Interviewer: The target is a D-Ala-D-Ala carboxypeptidase family metallohydrolase from Fusobacterium.

Target sequence: MKKSYFTVEEISRSEMANKSNIKNIPNRLELHNIETITIPQMNIIREFLGVPIIVNSGYRCKELNRKVGGVYNSKHLEGLAVDGIPKGLNLRECWNKLRDSKYASLLDQCILYEKRGFIHFGFTVGIPRQQFFEK

Starting nanobody, numbered sequentially: QVQLQESGGGLVQAGGSLRLSCAASGTVSSIGNMGWYRQAPGKQREWVAGIGFLGNTEYADFVKGRFTISRDNAKNTVFLQMNSLKPEDTAVYYCNRLRGGRPDPNSPWGKGTQVTVSS

Co-folded model of the target and the binder:
Amino acid sequence: MKKSYFTVEEISRSEMANKSNIKNIPNRLELHNIETITIPQMNIIREFLGVPIIVNSGYRCKELNRKVGGVYNSKHLEGLAVDGIPKGLNLRECWNKLRDSKYASLLDQCILYEKRGFIHFGFTVGIPRQQFFEK
Amino acid sequence: QVQLQESGGGLVQAGGSLRLSCAASGTVSSIGNMGWYRQAPGKQREWVAGIGFLGNTEYADFVKGRFTISRDNAKNTVFLQMNSLKPEDTAVYYCNRLRGGRPDPNSPWGKGTQVTVSS
């Protein structure tokens, strides 16, 4: 088995949760999503892009999601999303490279937040919609 | 440009089985997310089953438990194993690539393969 670039701890880490005394711990179903979908697919994406991806935000429990202003049906609540910052490549170039590759088929939604400086990588247990757009 | 060719249809008695194939060719190295559809005379084309790039599957309720979709990415081929066939399964079966949960508008439909189930 290849070495993983991401861990459950990294996906669940939140400074806002720590400062607000919020226990940001995935339940069994959310953990299953992180371990069997999000991490393996982020590993594929990380290898394809060839640069580190810093996790800005991953799993969010309901309390944390409300605290940070997340939508009520956010994929972060299910452990199925990562907001990440590729290091060493232009953000738009990374987004374009993914969109134009066969690996676009991994993503349910892939959202470029160019002015905010990150990419939202959204996954699903179902068949990915492969929606690429900007906000 | 992806070209899709369906095969494996035919005439079968009710309760029987058929295995459909969908072969992709052209300039792409991967067929991505794929779906099977069917169209009976006088009816709209309807979704039957889908399969993701990594192998996860979804099925329409009317075929759940009877049909199995699978893929061979090395051959750019998708299969539909159809068991316990009923006369209402009679239709032309098509495959296509999926985008946004629907057939990719840039992926032309093939000719399909006829499945006829006699009582």

Designer: All structures and binding outcomes here are computed predictions, not measurements.

Interviewer: What happens with arginine in place of the nanobody's Gly32, threonine in place of Gly50 and valine in place of Leu54?

Designer: The glycines graze the target's Ser105 and Ile127 respectively, while Leu54 rests against its Gln41 and Leu106. The predicted loss is large, with no reliable pose. Crowding at either glycine is plausible, but the mutations can't be separated.

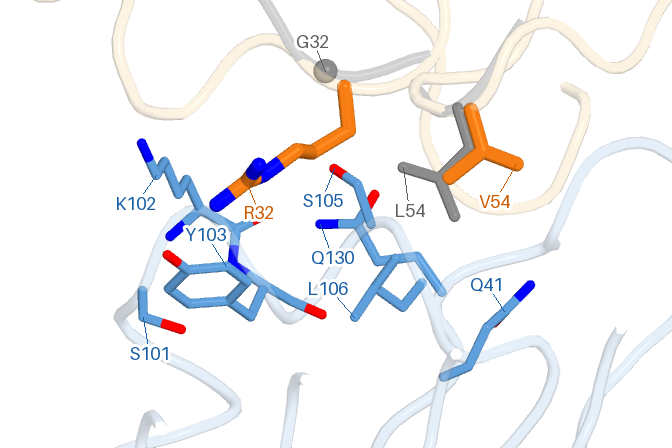
Arg32 and Val54 overlaid on the earlier pose near target Gln41, Ser105 and Leu106, with old side chains gray, new ones orange and target residues blue. Only one of the repeated predictions is pictured each time, with dashes for its possible hydrogen bonds; the description keeps to bonds found in a majority of the models.

Interviewer: And arginine in place of Ile51?

Designer: Ile51, in CDR2, only brushes the target's Ile127. The modelled interaction gets weaker and the pose becomes uncertain. So slight a contact doesn't explain that.

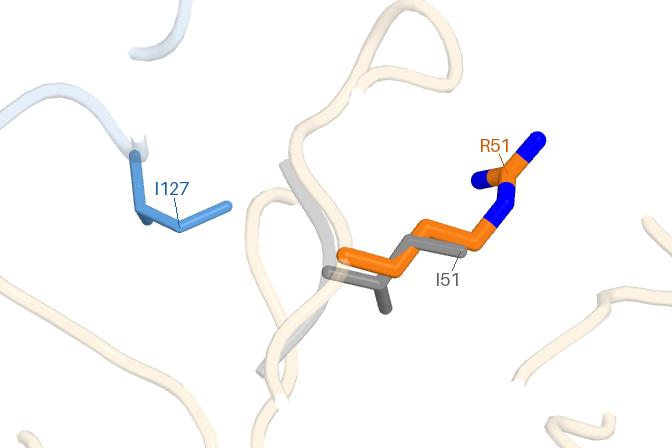
Arginine in place of Ile51, near target Ile127.

Interviewer: What about glycine in place of Ile31, alanine in place of Leu98 and glycine in place of Asn106?

Designer: Only Leu98 reaches the target, lightly, at Ile127 and Gln130. This design is expected to be a much stronger binder and becomes the running best. The nanobody's Ala98 and Asn33 now also meet target Pro128, while its Ser30 leaves target Lys102. Less bulk may allow a closer fit, though no single mutation can be credited.

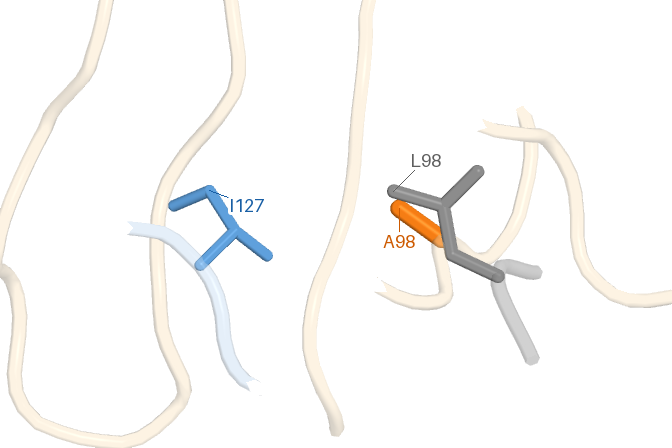
Alanine in place of Leu98, near target Ile127.

Interviewer: Methionine in place of Phe53?

Designer: This CDR2 ring lies against the target's helical Lys102, Tyr103, Ser105 and Leu106. The mutation is computed to be favorable and joins the running best. Methionine keeps all four partners, and its flexible chain may fit them better, despite a couple of contacts lost elsewhere.

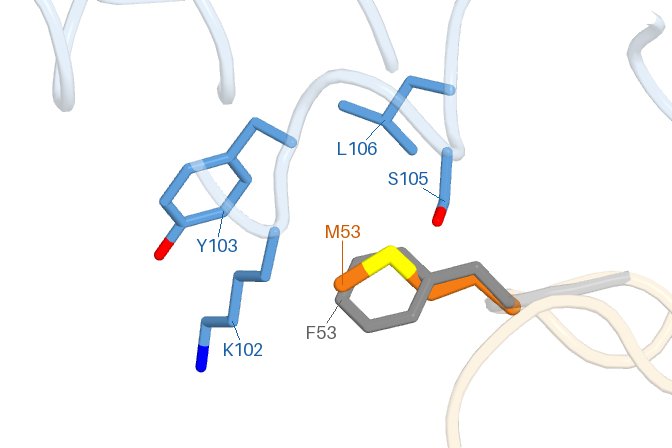
Methionine in place of Phe53, against target Lys102, Tyr103, Ser105 and Leu106.

Interviewer: How does tryptophan in place of Ala98 fare?

Designer: Ala98, in CDR3, skims the target's Ile127 and Gln130. The mutation is predicted to impair binding severely. Tryptophan presses on Ile127, but the nanobody's Gly100 loses its backbone hydrogen bond to target Pro128, and its Leu54 leaves target Ile44. The ring probably wedges the surfaces apart.

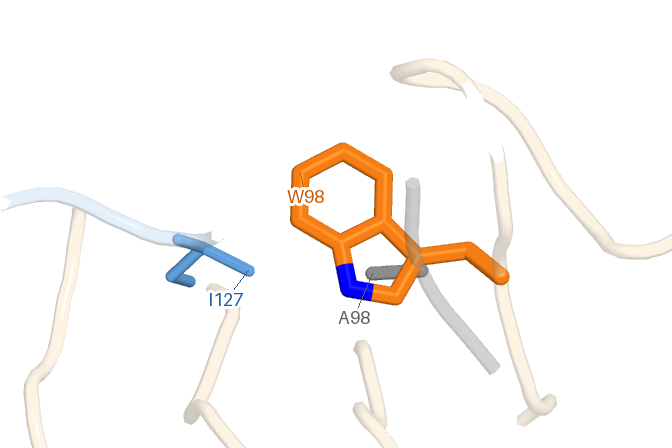
Tryptophan in place of Ala98, beside target Ile127.

Interviewer: Asparagine in place of Glu58?

Designer: Glu58 leans on the target's Ile127 and hydrogen-bonds to its backbone. The result is a predicted loss. Asparagine still touches Ile127 but drops the bond, perhaps because it is too short.

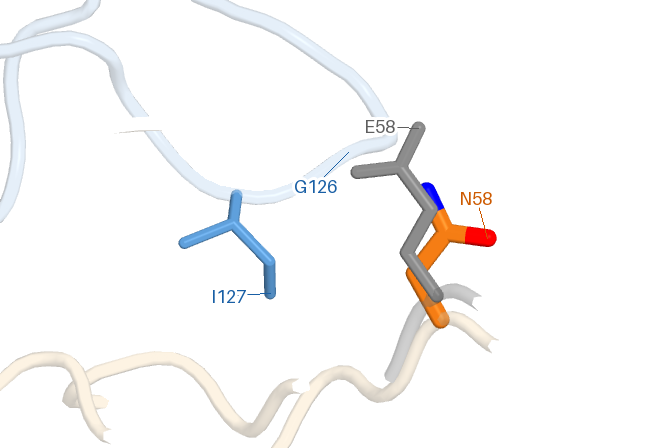
Asparagine in place of Glu58, near target Gly126 and Ile127.

Interviewer: What does histidine in place of Asn33 do?

Designer: This CDR1 asparagine hydrogen-bonds to the target's Ser105 backbone and Gln130, and sits against Ser105 and Ile127. The modelled interaction gets far weaker, and no dependable pose emerges. A ring probably can't reproduce the small amide's bridge between helix and loop.

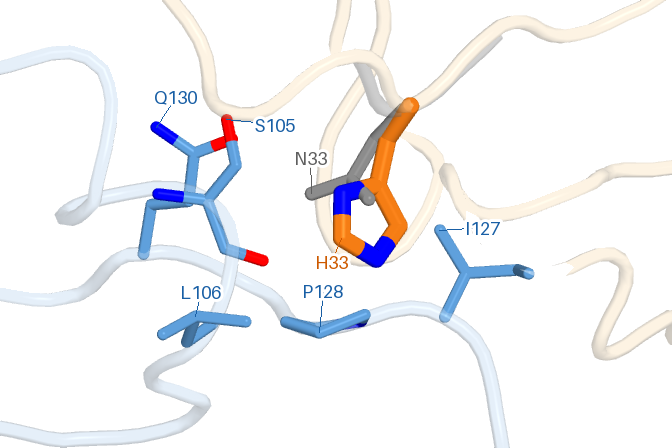
Histidine in place of Asn33, overlaid on the earlier pose near target Ser105, Ile127 and Gln130.

Interviewer: Take tryptophan in place of Gly50, methionine in place of Ala98 and tryptophan in place of Arg99.

Designer: Gly50 and Ala98 lightly touch the target's Ile127, Ala98 also Gln130, and Arg99 lies along its Arg129 and Gln130. The combination is computed to be highly unfavorable, leaving the pose unresolved. All three add bulk beside one target loop and may overcrowd it.

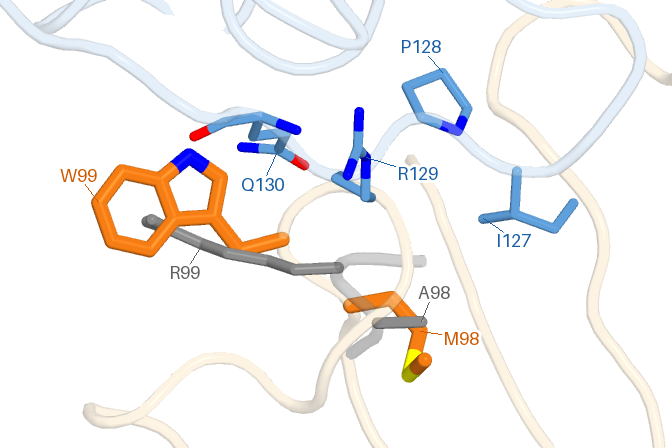
Met98 and Trp99 overlaid on the earlier pose beside target Ile127 through Gln130.

Interviewer: Now leucine in place of Met53, isoleucine in place of Asn56 and isoleucine in place of Ala98?

Designer: Met53 covers its four helical partners, Asn56 hydrogen-bonds to the target's Gly126 backbone, and Ala98 skims the same loop. A much weaker binder is expected. Leu53 retains only target Leu106, Ile56 offers nonpolar contact but no hydrogen bond, and Gly100 shifts its bond from target Pro128 to Arg129. Any of these could contribute.

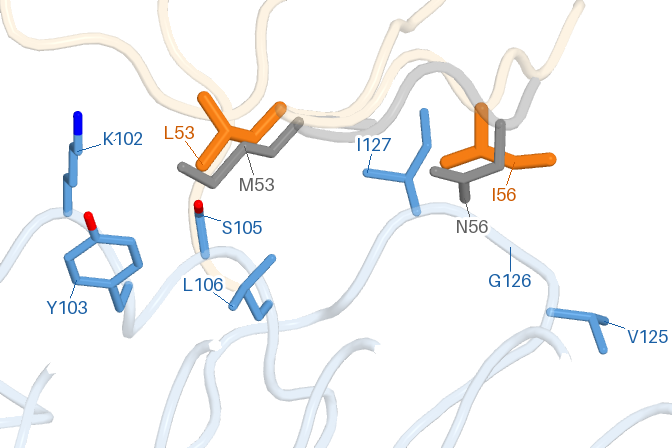
Leu53 and Ile56 near target Leu106, Gly126 and Ile127.

Interviewer: Lysine in place of Asn33, isoleucine in place of Glu58 and valine in place of Gly100?

Designer: The originals hydrogen-bond to the target: Asn33 to Ser105 and Gln130, Glu58 to Ile127, Gly100 to Pro128. There is a large predicted loss, without a trustworthy pose. Disturbing these polar anchors together is the likely cause.

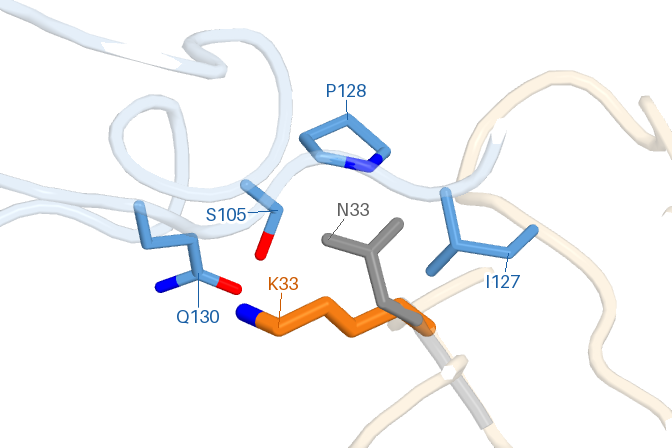
Lysine in place of Asn33, overlaid on the earlier pose near target Ser105 and Gln130.

Interviewer: What about serine in place of Gly32?

Designer: Gly32 has no lasting target contact here. Predicted binding is essentially unchanged, so glycine stays. Serine brushes the target's Ser105, and the nanobody's Gly31 gains a backbone hydrogen bond to that residue, apparently to little effect.

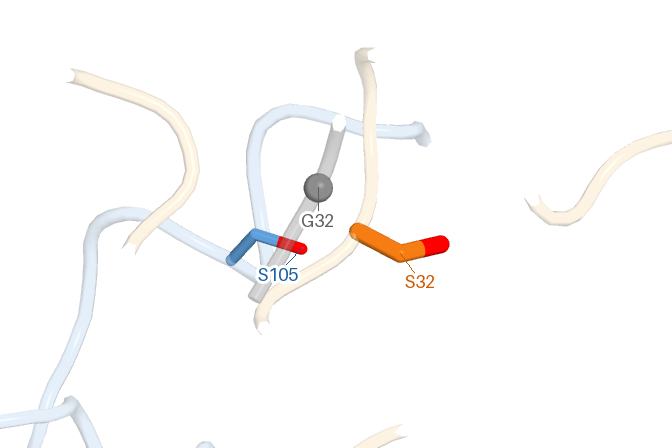
Serine in place of Gly32, near target Ser105.

Interviewer: And arginine in place of Gly101?

Designer: This CDR3 glycine makes no persistent contact with the target. The mutation is predicted to improve binding and enters the running best. Arginine makes none either, so contacts don't explain the gain.

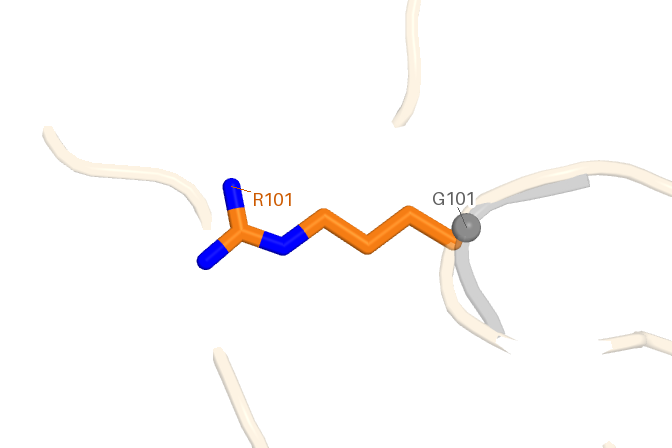
Arginine in place of Gly101, with no target residue close enough to draw.

Interviewer: Lysine in place of Gly50?

Designer: Gly50 just reaches the target's Ile127. The modelled interaction gets much weaker, with no credible pose. Like the threonine and tryptophan designs, this suggests there is little room for a side chain.

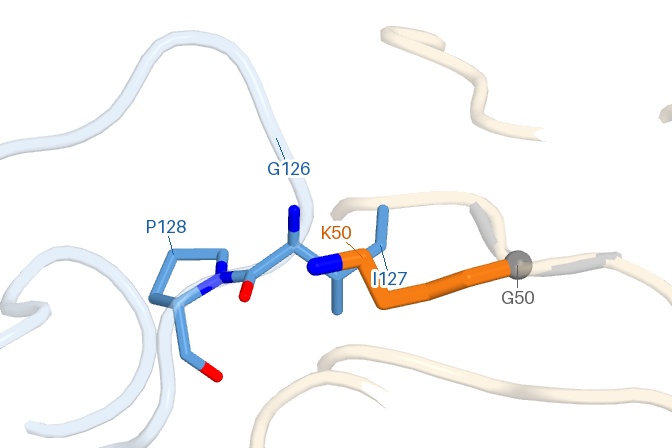
Lysine in place of Gly50, overlaid on the earlier pose near target Gly126, Ile127 and Pro128.

Interviewer: How about histidine in place of Gly100?

Designer: Gly100 bonds backbone to backbone with the target's Pro128. The mutation is computed to be strongly unfavorable. Yet histidine keeps that bond, adds one to target Ile127 and touches Arg129, so the contacts don't account for it. CDR3 may need a backbone shape that glycine adopts most easily.

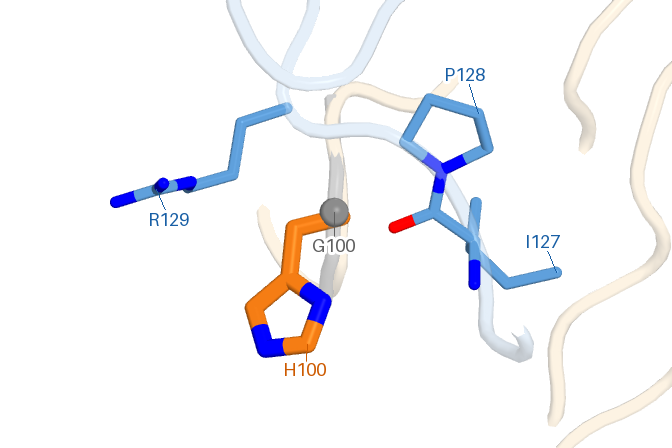
Histidine in place of Gly100, beside target Ile127, Pro128 and Arg129.

Interviewer: Aspartate in place of Arg99?

Designer: Arg99 stretches along the target's Arg129 and Gln130. The predicted loss is large. Aspartate hydrogen-bonds to Gln130 but leaves Arg129, and the nanobody's Asn33 loses its own bond to Gln130. Reach seems to matter more here than opposite charge.

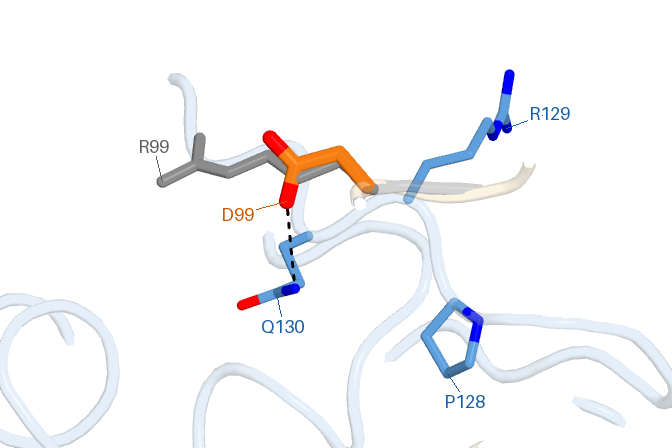
Aspartate in place of Arg99, near target Arg129 and Gln130.

Interviewer: What follows from arginine in place of Leu54?

Designer: Leu54 nestles against the target's Gln41, Ile44 and Leu106. The modelled interaction holds about level, and leucine stays. Arginine instead touches target Ile37 and bonds to the backbone of Thr124 and Val125, while the nanobody's Glu58 loses its hydrogen bond. The gains and losses seem to cancel.

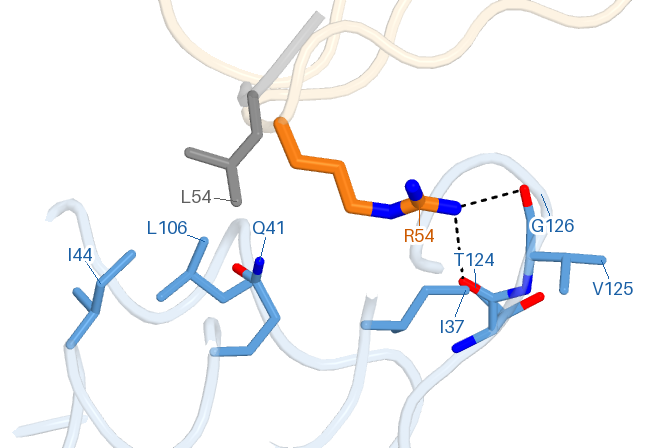
Arginine in place of Leu54, among target Ile37, Leu106, Thr124 and Val125.

Interviewer: Phenylalanine in place of Asn33, methionine in place of Ile51 and tyrosine in place of Met53?

Designer: Asn33 bridges the target's helix and loop, Ile51 brushes its Ile127, and Met53 covers the helix. This design is expected to be a far weaker binder, and its placement is uncertain. Phenylalanine can't make Asn33's side-chain hydrogen bonds, though the other mutations may share responsibility.

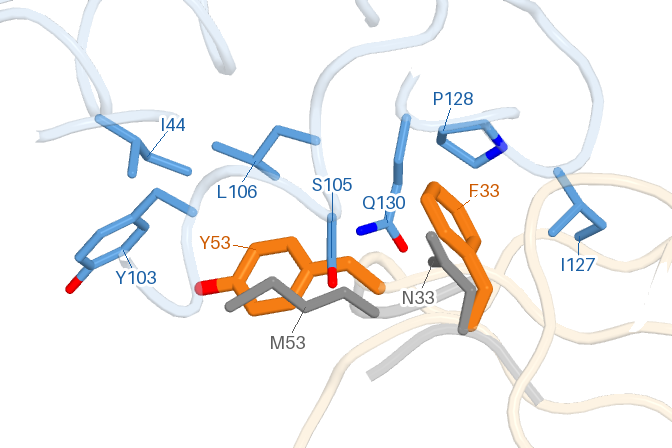
Phe33 and Tyr53 overlaid on the earlier pose near target Tyr103, Ser105 and Gln130.

Interviewer: And asparagine in place of Gly32, phenylalanine in place of Leu54 and tyrosine in place of Arg99?

Designer: Gly32 now grazes the target's Ser105, Leu54 meets its Gln41, Ile44 and Leu106, and Arg99 its Arg129 and Gln130. Together the mutations are predicted to impair binding. Asn32 and Tyr99 keep those partners, but Phe54 loses target Gln41 and Met53 loses target Leu106. The new ring at 54 may displace its neighbor, though that isn't isolated.

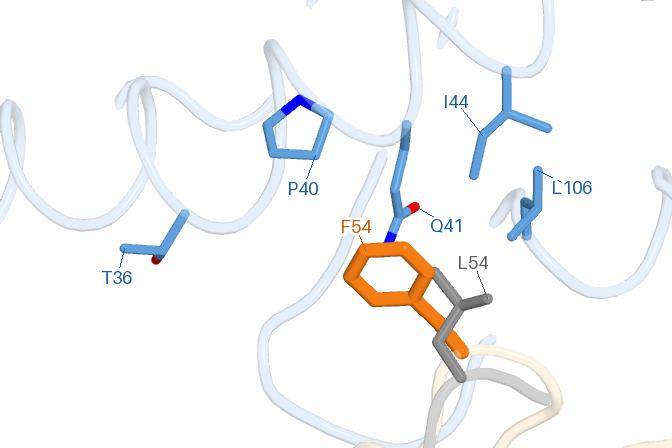
Phenylalanine in place of Leu54, near target Gln41, Ile44 and Leu106.

Interviewer: Which design is best overall?

Designer: The one carrying Gly31, Met53, Ala98, Arg101 and Gly106, a large predicted gain over the start with a confidently modelled interface.

Its sequence: QVQLQESGGGLVQAGGSLRLSCAASGTVSSGGNMGWYRQAPGKQREWVAGIGMLGNTEYADFVKGRFTISRDNAKNTVFLQMNSLKPEDTAVYYCNRARGRRPDPGSPWGKGTQVTVSS

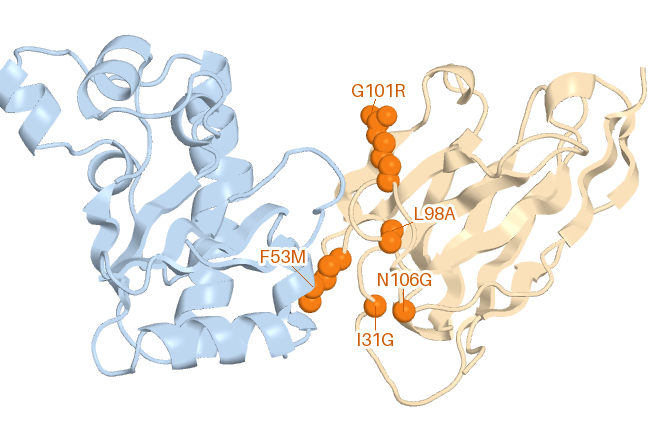
The final complex, with the target pale blue, the nanobody pale orange and changed side chains as orange spheres.

Interviewer: What does this target want from a binder?

Designer: Against the target's helices, the predictions favor flexible, nonpolar methionine at nanobody position 53, with leucine at 54, where arginine is also tolerated. Along the target loop from Gly126 to Gln130, they favor hydrogen bonds from the side chains of Asn33, Asn56 and Glu58 and the backbone of Gly100, plus a long side chain like Arg99. Arg101 is favored too, without an evident contact.

They disfavor replacing Asn33, shortening Glu58 or Arg99, putting arginine at 51, and adding bulk at 50, 98 or 100. Near the target's Ile127, room to fit appears to matter more than extra contacts.